# Designing a minibinder for a DUF385 domain-containing protein

The target is a DUF385 domain-containing protein from Reticulibacter mediterranei.

Target sequence: MRSQRLSSPFHPGPTVPHWVNRLVAGLLRSPFHALLSRTTMLLTFTRRKSGRRYTIPVRYLRTNETVLTLTDSPWWRNLRGGVSVDLSIAGQNMRGRAEVNTDPDDVEQGIRAMLRQAPSDAHFYQVRLDRHSQPDRASLKQAAQLHVLITIQTEHPA

Starting binder: NKEAEEDGLEFGLNLMRIFASDSKDPGKFRAFLEYMSLLLDEENEDAKIVLSEAERLHRYFWEEAQ

In silico complex, binder last:
């Protein structure tokens, strides 16, 4: 059921190559779109040096008004010091305040939470799962040192 | 614009990496990649890189590393 246009929240912007928009459109029209909508969001923020808006798809976990995601990619540096970001989750646009957390214990707990939602993501973190789908401690500790946790407090219109 | 091309490549790689992680069935994933290769301009090098990397990651996740 479509209650809102999807083209606006899922378009990376006018500056991206046309093939990227066709890739997104193809995924949304495929039988696989539901997988992306359930666990993947578009995160948008301003690059500090260029001032350009930057949008990237990331896996997320949402609890009430808190959204979390993890990354080992350098773009996280644009979010240091707490910045306003835009999110597109399941066709809903929202704004939030992002904080970067590099504390290994907090990152580890974030990875655990993400793997409870999507155990197949263990390969992204280089985390091994045992026969009960539980993360191996040593590999999880190593992953926590390589990633940062981004927590976003969402702001809902009243 | 060079920055826009780099941003587009990173966007595509991240999107397809997530999709490769979620799509456990190799036959369905391969069929989807074939569909996407027809939909995208086959002469675009970045699009080719994204689809090729998605195929390689899917094999690693579900055919070789499992």
């Amino acid at each position: 059921m479509r209650s809102q246009r999807l083209s606006s929240p899922f378009h990376p912007g006018p500056t991206v190559p046309h093939w990227v928009n066709r890739l997104v459109a193809g995924l949304l029209r495929s039988p696989f779109h539901a997988l992306l909508s359930r666990t993947t969001m578009l995160l948008t923020f301003t690059r500090r040096k260029s001032g350009r808006r930057y949008t990237i798809p990331v896996r997320y976990l949402r609890t009430n008004e808190t959204v979390l995601t993890l990354t080992d990619s350098p773009w996280w540096r644009n979010l240091r010091g707490g910045v306003s970001v835009d999110l597109s989750i399941a066709g809903q646009n929202m704004r939030g305040r992002a904080e970067v957390n590099t504390d290994p214990d907090d990152v580890e707990q974030g990875i655990r939470a993400m793997l409870r939602q999507a155990p197949s993501d263990a390969h992204f973190y280089q985390v091994r799962l045992d026969r009960h789908s539980q993360p191996d401690r040593a590999s999880l500790k190593q992953a926590a040192q390589l990633h940062v946790l981004i927590t976003i407090q969402t702001e809902h219109p009243a | 614009n060079k920055e826009a091309e780099e941003d587009g490549l990173e966007f595509g790689l991240n999107l397809m990496r997530i999709f490769a992680s979620d799509s456990k069935d190799p036959g369905k994933f391969r069929a989807f990649l074939e569909y996407m290769s027809l939909l995208l301009d086959e002469e675009n090098e970045d699009a080719k890189i994204v689809l090729s990397e998605a195929e390689r990651l899917h094999r690693y996740f579900w055919e070789e590393a499992q």

All structures and binding outcomes here are computed predictions, not assay results.

## Variant 1

What happens when the binder has proline in place of Gly8, aspartate in place of Asn14 and phenylalanine in place of Leu40?

Result: It is predicted to bind far more weakly than the starting design, which remains the reference. No reliable pose emerges. Proline may disrupt helix 1, aspartate puts charge against the target's Ile56 and Pro57, and phenylalanine may crowd the loop's contact with target Trp19, Arg22 and Leu23.

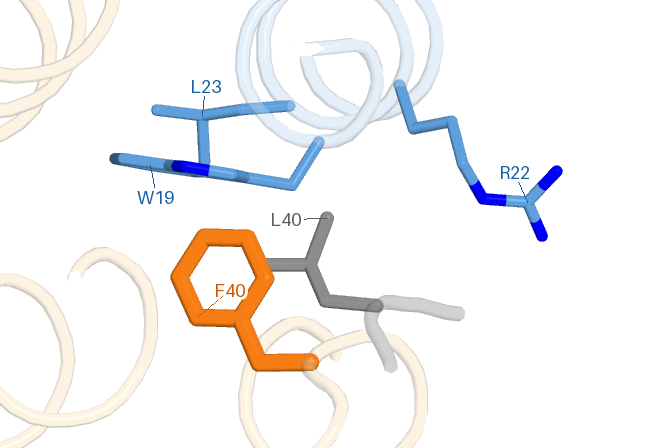
Phenylalanine in place of Leu40, overlaid on the earlier pose near Trp19, Arg22 and Leu23, with the old side chain gray, the new orange and target residues blue. Dashes in these pictures mark polar contacts in a single prediction; the text goes by what most predictions agree on, which may be fewer bonds.

## Variant 2

How does helix 1 fare with leucine in place of Glu3 and asparagine in place of Arg17?

Result: The calculation disfavors the pair. Glu3 forms a salt bridge with target Arg52 and a hydrogen bond with Ser50; leucine can make neither, a likely cost. Asn17 still touches target Phe124.

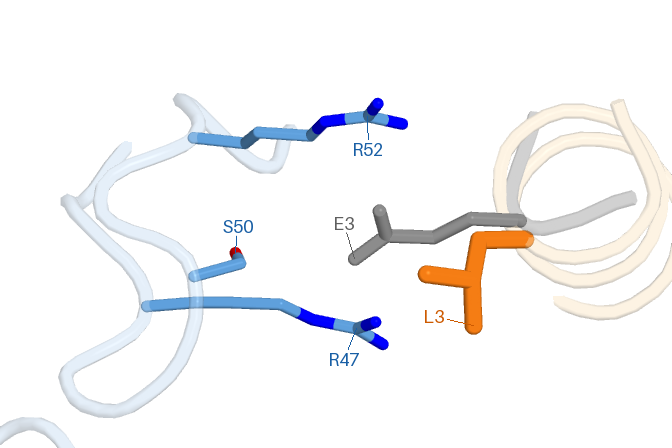
Leucine in place of Glu3, near target Arg47, Ser50 and Arg52.

## Variant 3

What comes of arginine in place of Ala4, alanine in place of Ser21 and arginine in place of Lys28?

Result: This variant is predicted to bind more tightly and becomes the reference. Where Ala4 only grazes the target, arginine lies along its Thr15–Pro17 loop and hydrogen-bonds to the backbone. That may outweigh Ser21's lost hydrogen bonds to target Ser120 and Asp121. Position 28 stays against target Phe32.

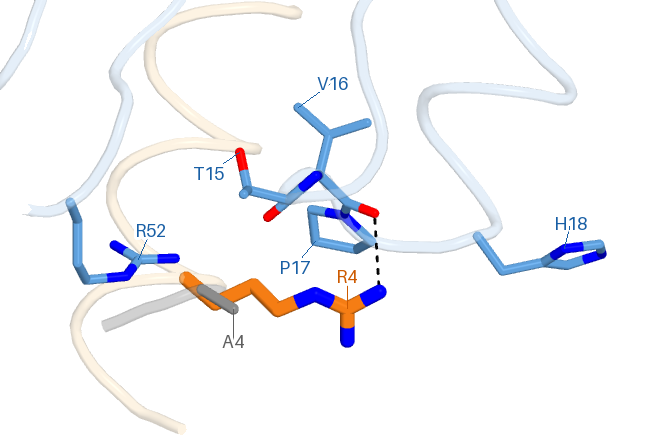
Arginine in place of Ala4, near target Thr15, Val16 and Pro17.

## Variant 4

What about tryptophan in place of Arg28 and arginine in place of Val50?

Result: By the model, binding is much less likely, and the pose is uncertain. In the reference, these helix 2 and helix 3 positions rest on target Phe32 and Trp19, respectively. Either bulkier replacement could spoil the fit.

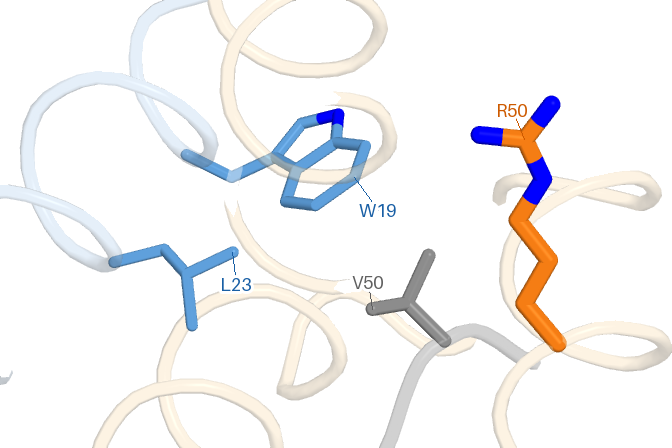
Arginine in place of Val50, overlaid on the earlier pose near target Trp19 and Leu23.

## Variant 5

What follows from glutamine in place of Arg4, phenylalanine in place of Glu5 and leucine in place of Arg28?

Result: A weaker binder is expected. Gln4 touches only target Thr15 and loses the backbone hydrogen bonds, while Phe5 finds no lasting partner. Leu28's contacts with target Pro31 and Phe32 apparently do not compensate.

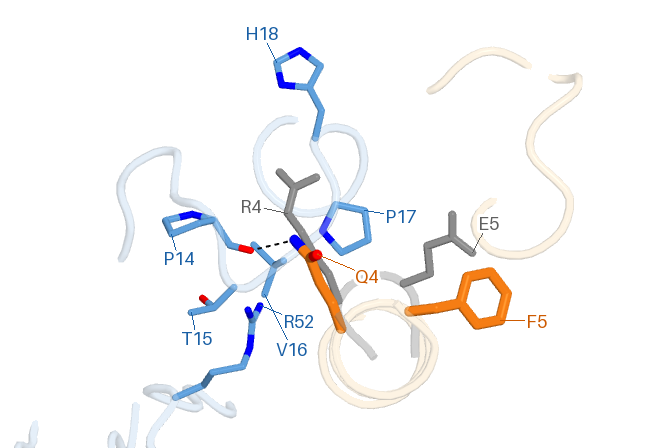
Glutamine in place of Arg4 and phenylalanine in place of Glu5, near target Thr15, Val16 and Pro17.

## Variant 6

How do serine in place of Asn14 and glycine in place of Asp46 compare with the reference?

Result: Predicted binding is weaker. Ser14 still meets target Ile56 and Pro57, but glycine gives up most of Asp46's contact with target Trp19 and may loosen helix 3.

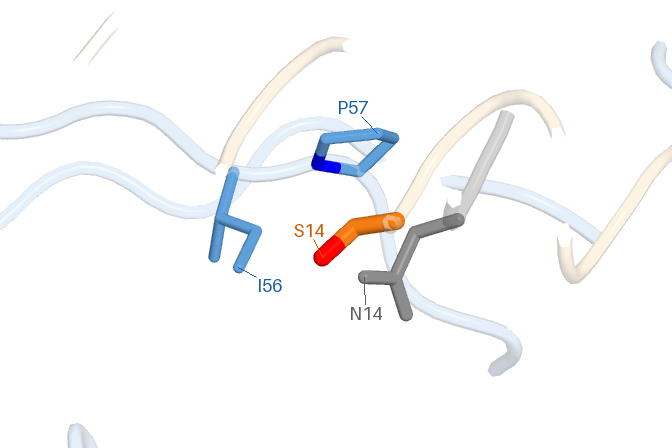
Serine in place of Asn14, near target Ile56 and Pro57.

## Variant 7

What is the effect of glutamine in place of Arg4, aspartate in place of Glu5 and isoleucine in place of Leu57?

Result: The variant is disfavored by the calculation. All three positions keep their contacts, including Gln4's hydrogen bonds to the target backbone. A few contacts disappear elsewhere, but the cause is unclear.

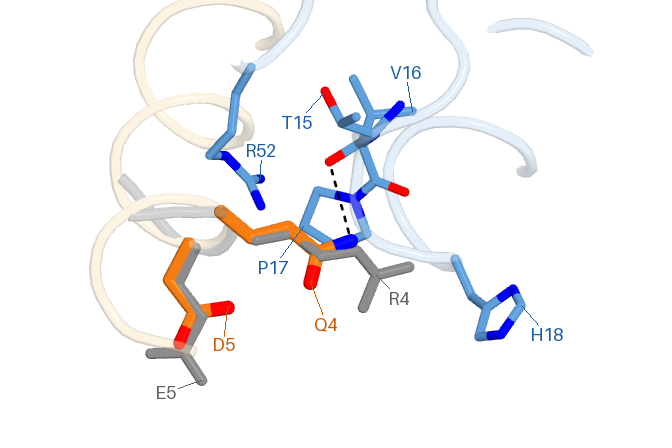
Glutamine in place of Arg4 and aspartate in place of Glu5, near target Thr15, Val16 and Pro17.

## Variant 8

What happens with isoleucine in place of Phe19, glutamine in place of Asp22 and asparagine in place of Asp46?

Result: A stronger binder is expected, and it becomes the reference. At the end of helix 1, Gln22 trades aspartate's salt bridge with target Arg59 for hydrogen bonds to Ser120 and Asp121. A neutral amide plausibly suits a site flanked by opposite charges. Ile19 adds target Leu35 to its contacts with Leu27 and Phe32, and Asn46 stays on target Trp19. No single mutation can be credited.

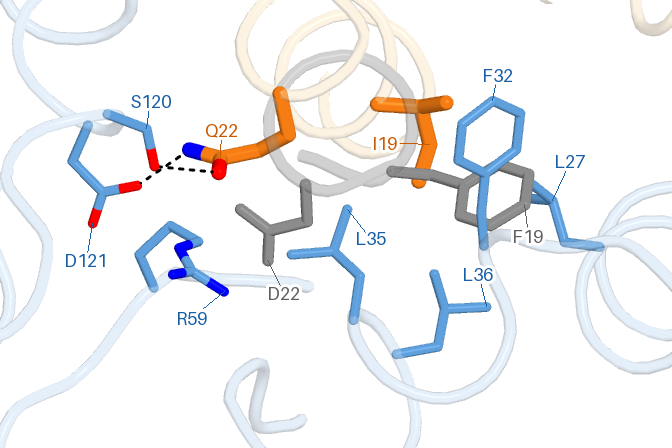
Glutamine in place of Asp22 and isoleucine in place of Phe19, near target Leu35, Arg59, Ser120 and Asp121.

## Variant 9

What about tyrosine in place of Glu3, valine in place of Gly12 and glutamine in place of Tyr35?

Result: The model predicts much weaker binding. Tyr3 abandons the salt bridge to target Arg52 and lies on Thr15 and Val16, where the binder's Arg4 loses its packing. Val12 adds bulk against target Trp19, Val20 and Leu23, perhaps too much. Gln35 lacks tyrosine's contact with target Gly26.

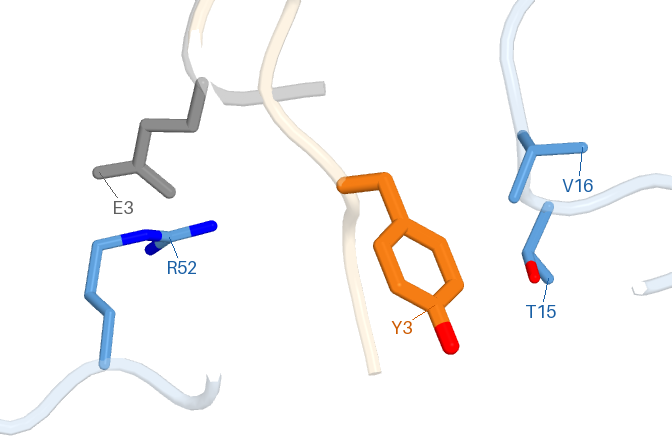
Tyrosine in place of Glu3, with the old binder overlaid on the new pose, near target Thr15, Val16 and Arg52.

## Variant 10

How does helix 1 respond to arginine in place of Glu3 and aspartate in place of Gly8?

Result: It is less likely to bind, by the model. Reversing the charge at position 3 removes the salt bridge and probably repels target Arg52. Asp8 touches target Pro17, but the binder's Arg4 loses its packing along that loop.

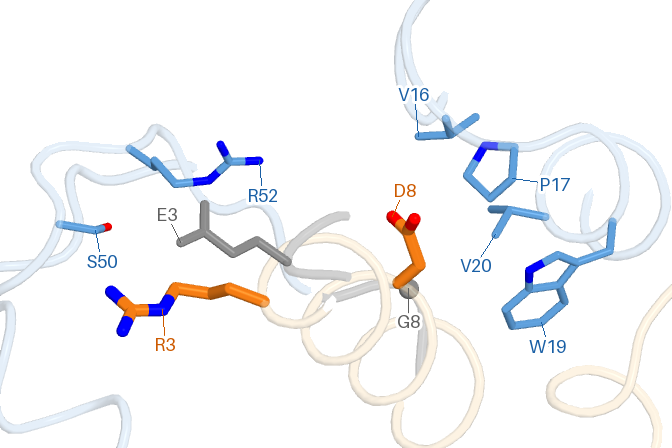
Aspartate in place of Gly8 and arginine in place of Glu3, near target Pro17 and Arg52.

## Variant 11

What comes of methionine in place of Glu3, tryptophan in place of Phe11 and glycine in place of Leu39?

Result: The calculation strongly disfavors this variant and finds no dependable pose. Phe11 fills a largely hydrophobic target pocket including Val20, Leu42, Ile56 and Pro57, where tryptophan may be too large. Methionine cannot keep Glu3's salt bridge, and glycine may destabilize helix 2.

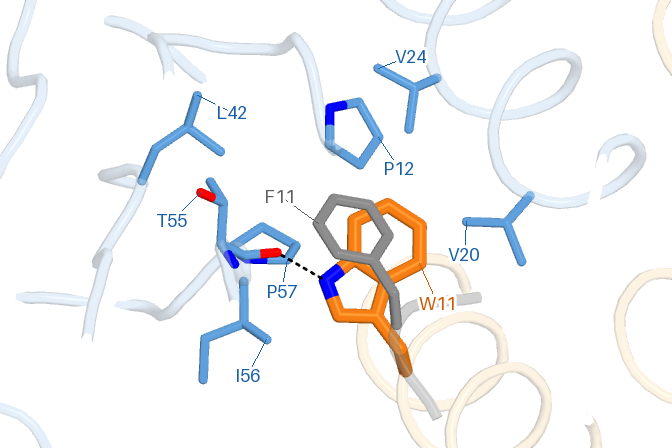
Tryptophan in place of Phe11, near target Val20, Leu42, Ile56 and Pro57.

## Variant 12

What follows from isoleucine in place of Leu15 and valine in place of Tyr35?

Result: Tighter binding is predicted, making this the reference. Ile15 keeps target Leu27, Leu36 and Pro57 but leaves Phe10 and Leu23, and Val35 loses the contact with target Gly26. These losses do not explain the gain. Neighbors may settle better: the binder's Phe11 now reaches target Val24, and its Met16 reaches target Leu27.

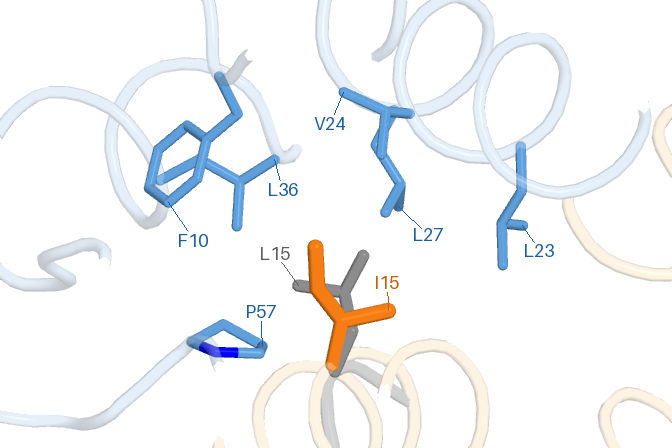
Isoleucine in place of Leu15, near target Leu23, Leu27, Leu36 and Pro57.

## Variant 13

What happens with valine in place of Leu9, glutamate in place of Gln22 and glutamate in place of Ala47?

Result: A far weaker binder is expected. Glu22 and Glu47 form salt bridges with target Arg59 and Arg22, respectively, and Val9 rests on target Trp19. However, position 22 loses its hydrogen bonds to target Ser120 and Asp121, and placing a charge against Trp19 at position 47 may be costly.

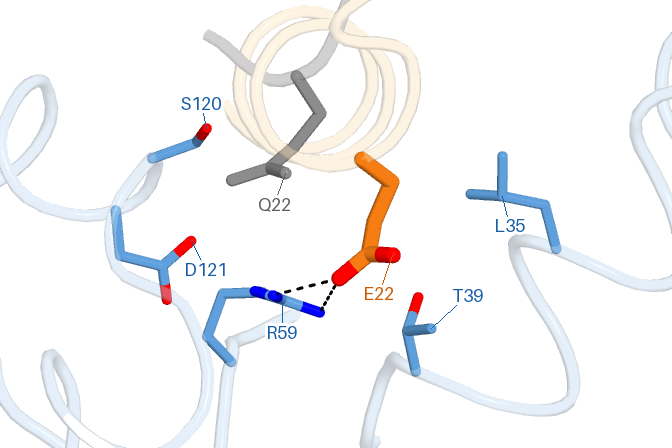
Glutamate in place of Gln22, near target Arg59, Ser120 and Asp121.

## Variant 14

What about leucine in place of Ile15, leucine in place of Met36 and proline in place of Glu63?

Result: Predicted binding is much weaker. Leu15 exchanges target Leu36 for Leu23, while the binder's Leu36 keeps methionine's contact with target Leu23. Pro63 has no stable target contact but could distort the end of helix 3. The contacts alone hardly explain so large a drop.

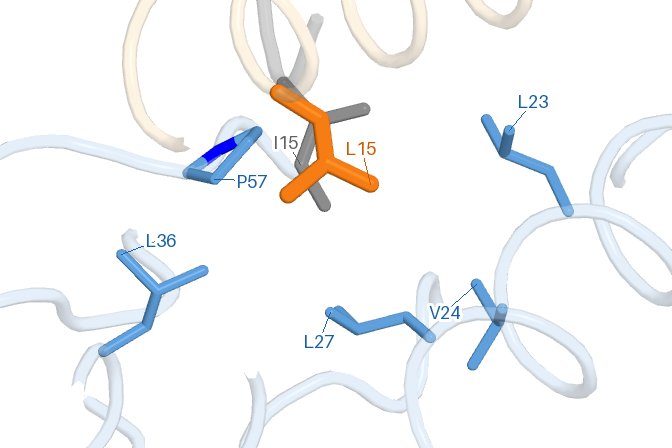
Leucine in place of Ile15, near target Leu23, Leu27, Leu36 and Pro57.

## Variant 15

How does the binder fare with tryptophan in place of Phe11, serine in place of Tyr60 and histidine in place of Phe61?

Result: The model makes binding less likely. Trp11 shifts toward target Phe10 and Leu23 and away from Leu42 and Thr55–Pro57, again suggesting a poor fit. On helix 3, Ser60 loses the hydrogen bond to target Gln126, and His61 only brushes target His123.

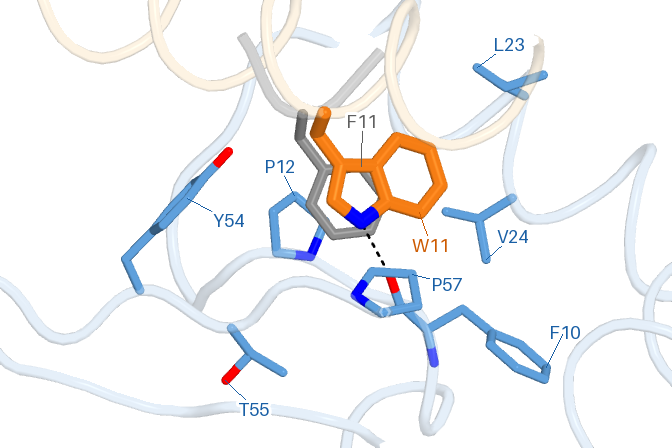
Tryptophan in place of Phe11, near target Phe10, Leu23, Thr55 and Pro57.

## Variant 16

What is the effect of leucine in place of Ile15 and valine in place of Met16?

Result: The pair is heavily disfavored by the calculation. Leu15 remains in the hydrophobic patch, but Val16 loses methionine's contacts with target Leu23 and Leu27, probably because it is too short.

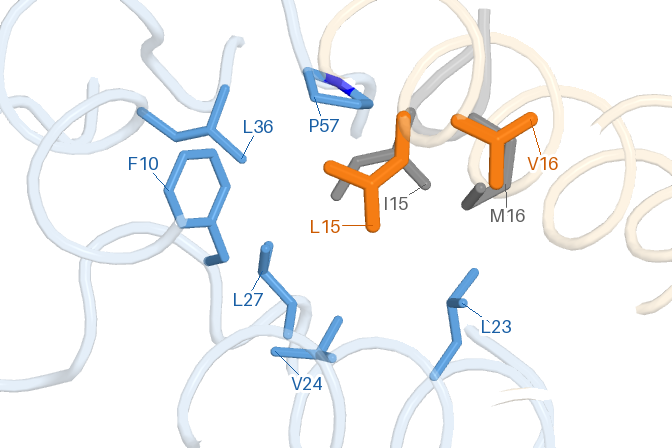
Leucine in place of Ile15 and valine in place of Met16, near target Leu23 and Leu27.

## Variant 17

What comes of leucine in place of Ile15, glutamate in place of Pro26 and proline in place of Glu42?

Result: Predicted binding is about unchanged, so the reference stays. Leu15 keeps isoleucine's partners and adds target Phe10, while positions 26 and 42 make no lasting target contact. Leucine therefore seems tolerable, pointing to the accompanying mutations in variants 14 and 16.

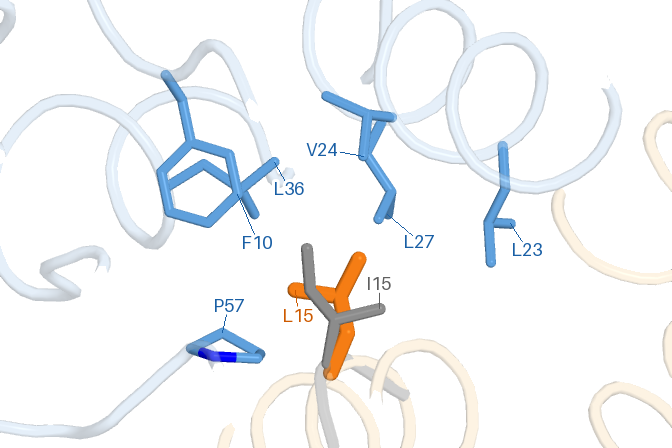
Leucine in place of Ile15, near target Phe10, Leu27, Leu36 and Pro57.

## Variant 18

What happens with valine in place of Met16 and isoleucine in place of Leu33?

Result: This variant is predicted to bind far more weakly. Val16 again fails to reach target Leu23 and Leu27, while position 33 in helix 2 stays off the interface. The repeat suggests that methionine's reach matters, though valine is never tested alone.

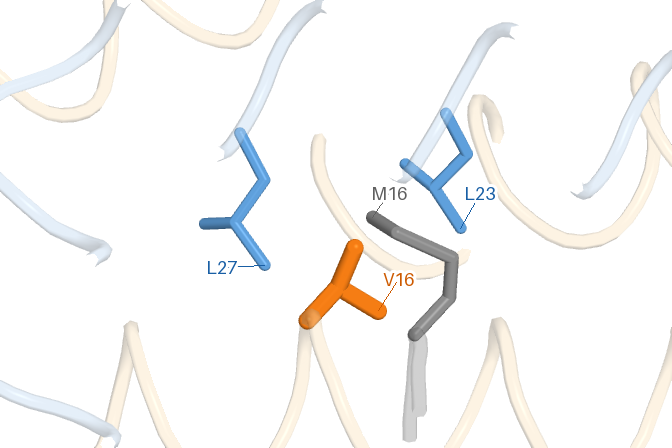
Valine in place of Met16, near target Leu23 and Leu27.

## Variant 19

What follows from glutamine in place of Glu5, methionine in place of Ile15 and lysine in place of Gln22?

Result: A much weaker binder is expected. Lys22 forms a salt bridge with target Asp121 but sits near Arg59, which probably repels it. Gln5 loses the hydrogen bond to target Trp19, and the binder's Arg4 loses much of its hold on the target loop. Met15 retains isoleucine's contacts.

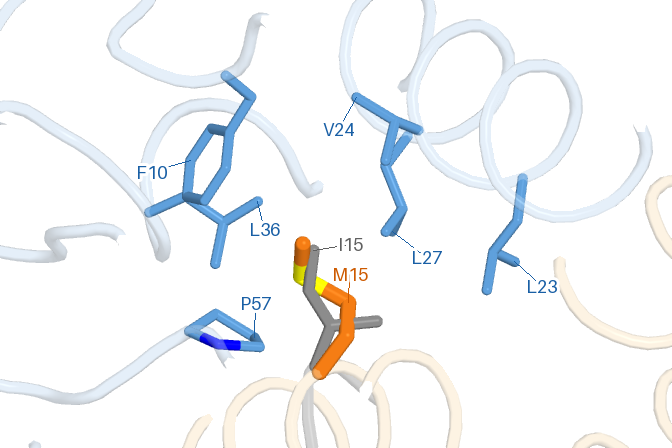
Methionine in place of Ile15, near target Phe10, Leu27, Leu36 and Pro57.

## What this target wants from a binder

The best design is variant 12, which carries forward the mutations of variants 3 and 8. It is predicted to bind far more tightly than the starting design, with a confidently modelled interface.

Final binder: NKEREEDGLEFGLNIMRIIAAQSKDPGRFRAFLEVMSLLLDEENENAKIVLSEAERLHRYFWEEAQ

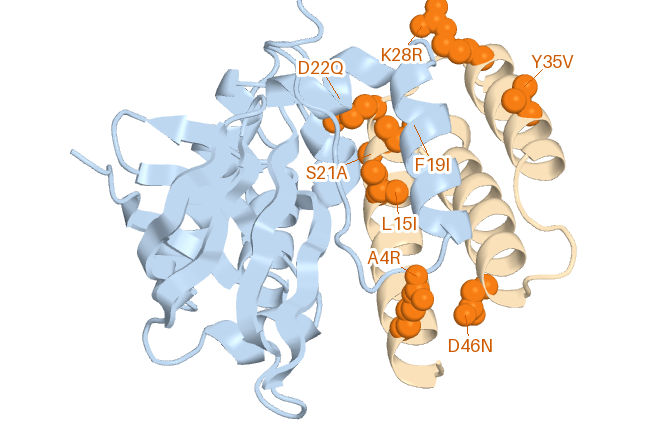
The final complex, with the target pale blue, the binder pale orange and side chains that differ from the start as orange spheres.

Every variant combines mutations, so preferences at single positions are inferences. The predictions favor a hydrophobic face on helix 1: phenylalanine at 11 in the pocket by target Pro57, isoleucine or leucine at 15, a long methionine at 16, and isoleucines at 18 and 19. The binder's Phe32 and Met36 extend this face over target Leu23.

Around it, they favor acidic residues at 3, 7 and 10 facing target Arg47 and Arg52, arginine at 4 along the Thr15–Pro17 loop, and neutral glutamine at 22 between target Arg59 and Asp121. The binder's Leu40, Asn46, Ala47 and Val50 cover target Trp19, while its Tyr60 and Phe61 meet target Gln126 and His123.

The predictions argue against replacing Glu3, enlarging Phe11, shortening Met16, charging position 22, or adding bulk or charge around target Trp19. New prolines or glycines within helices also appear in disfavored variants.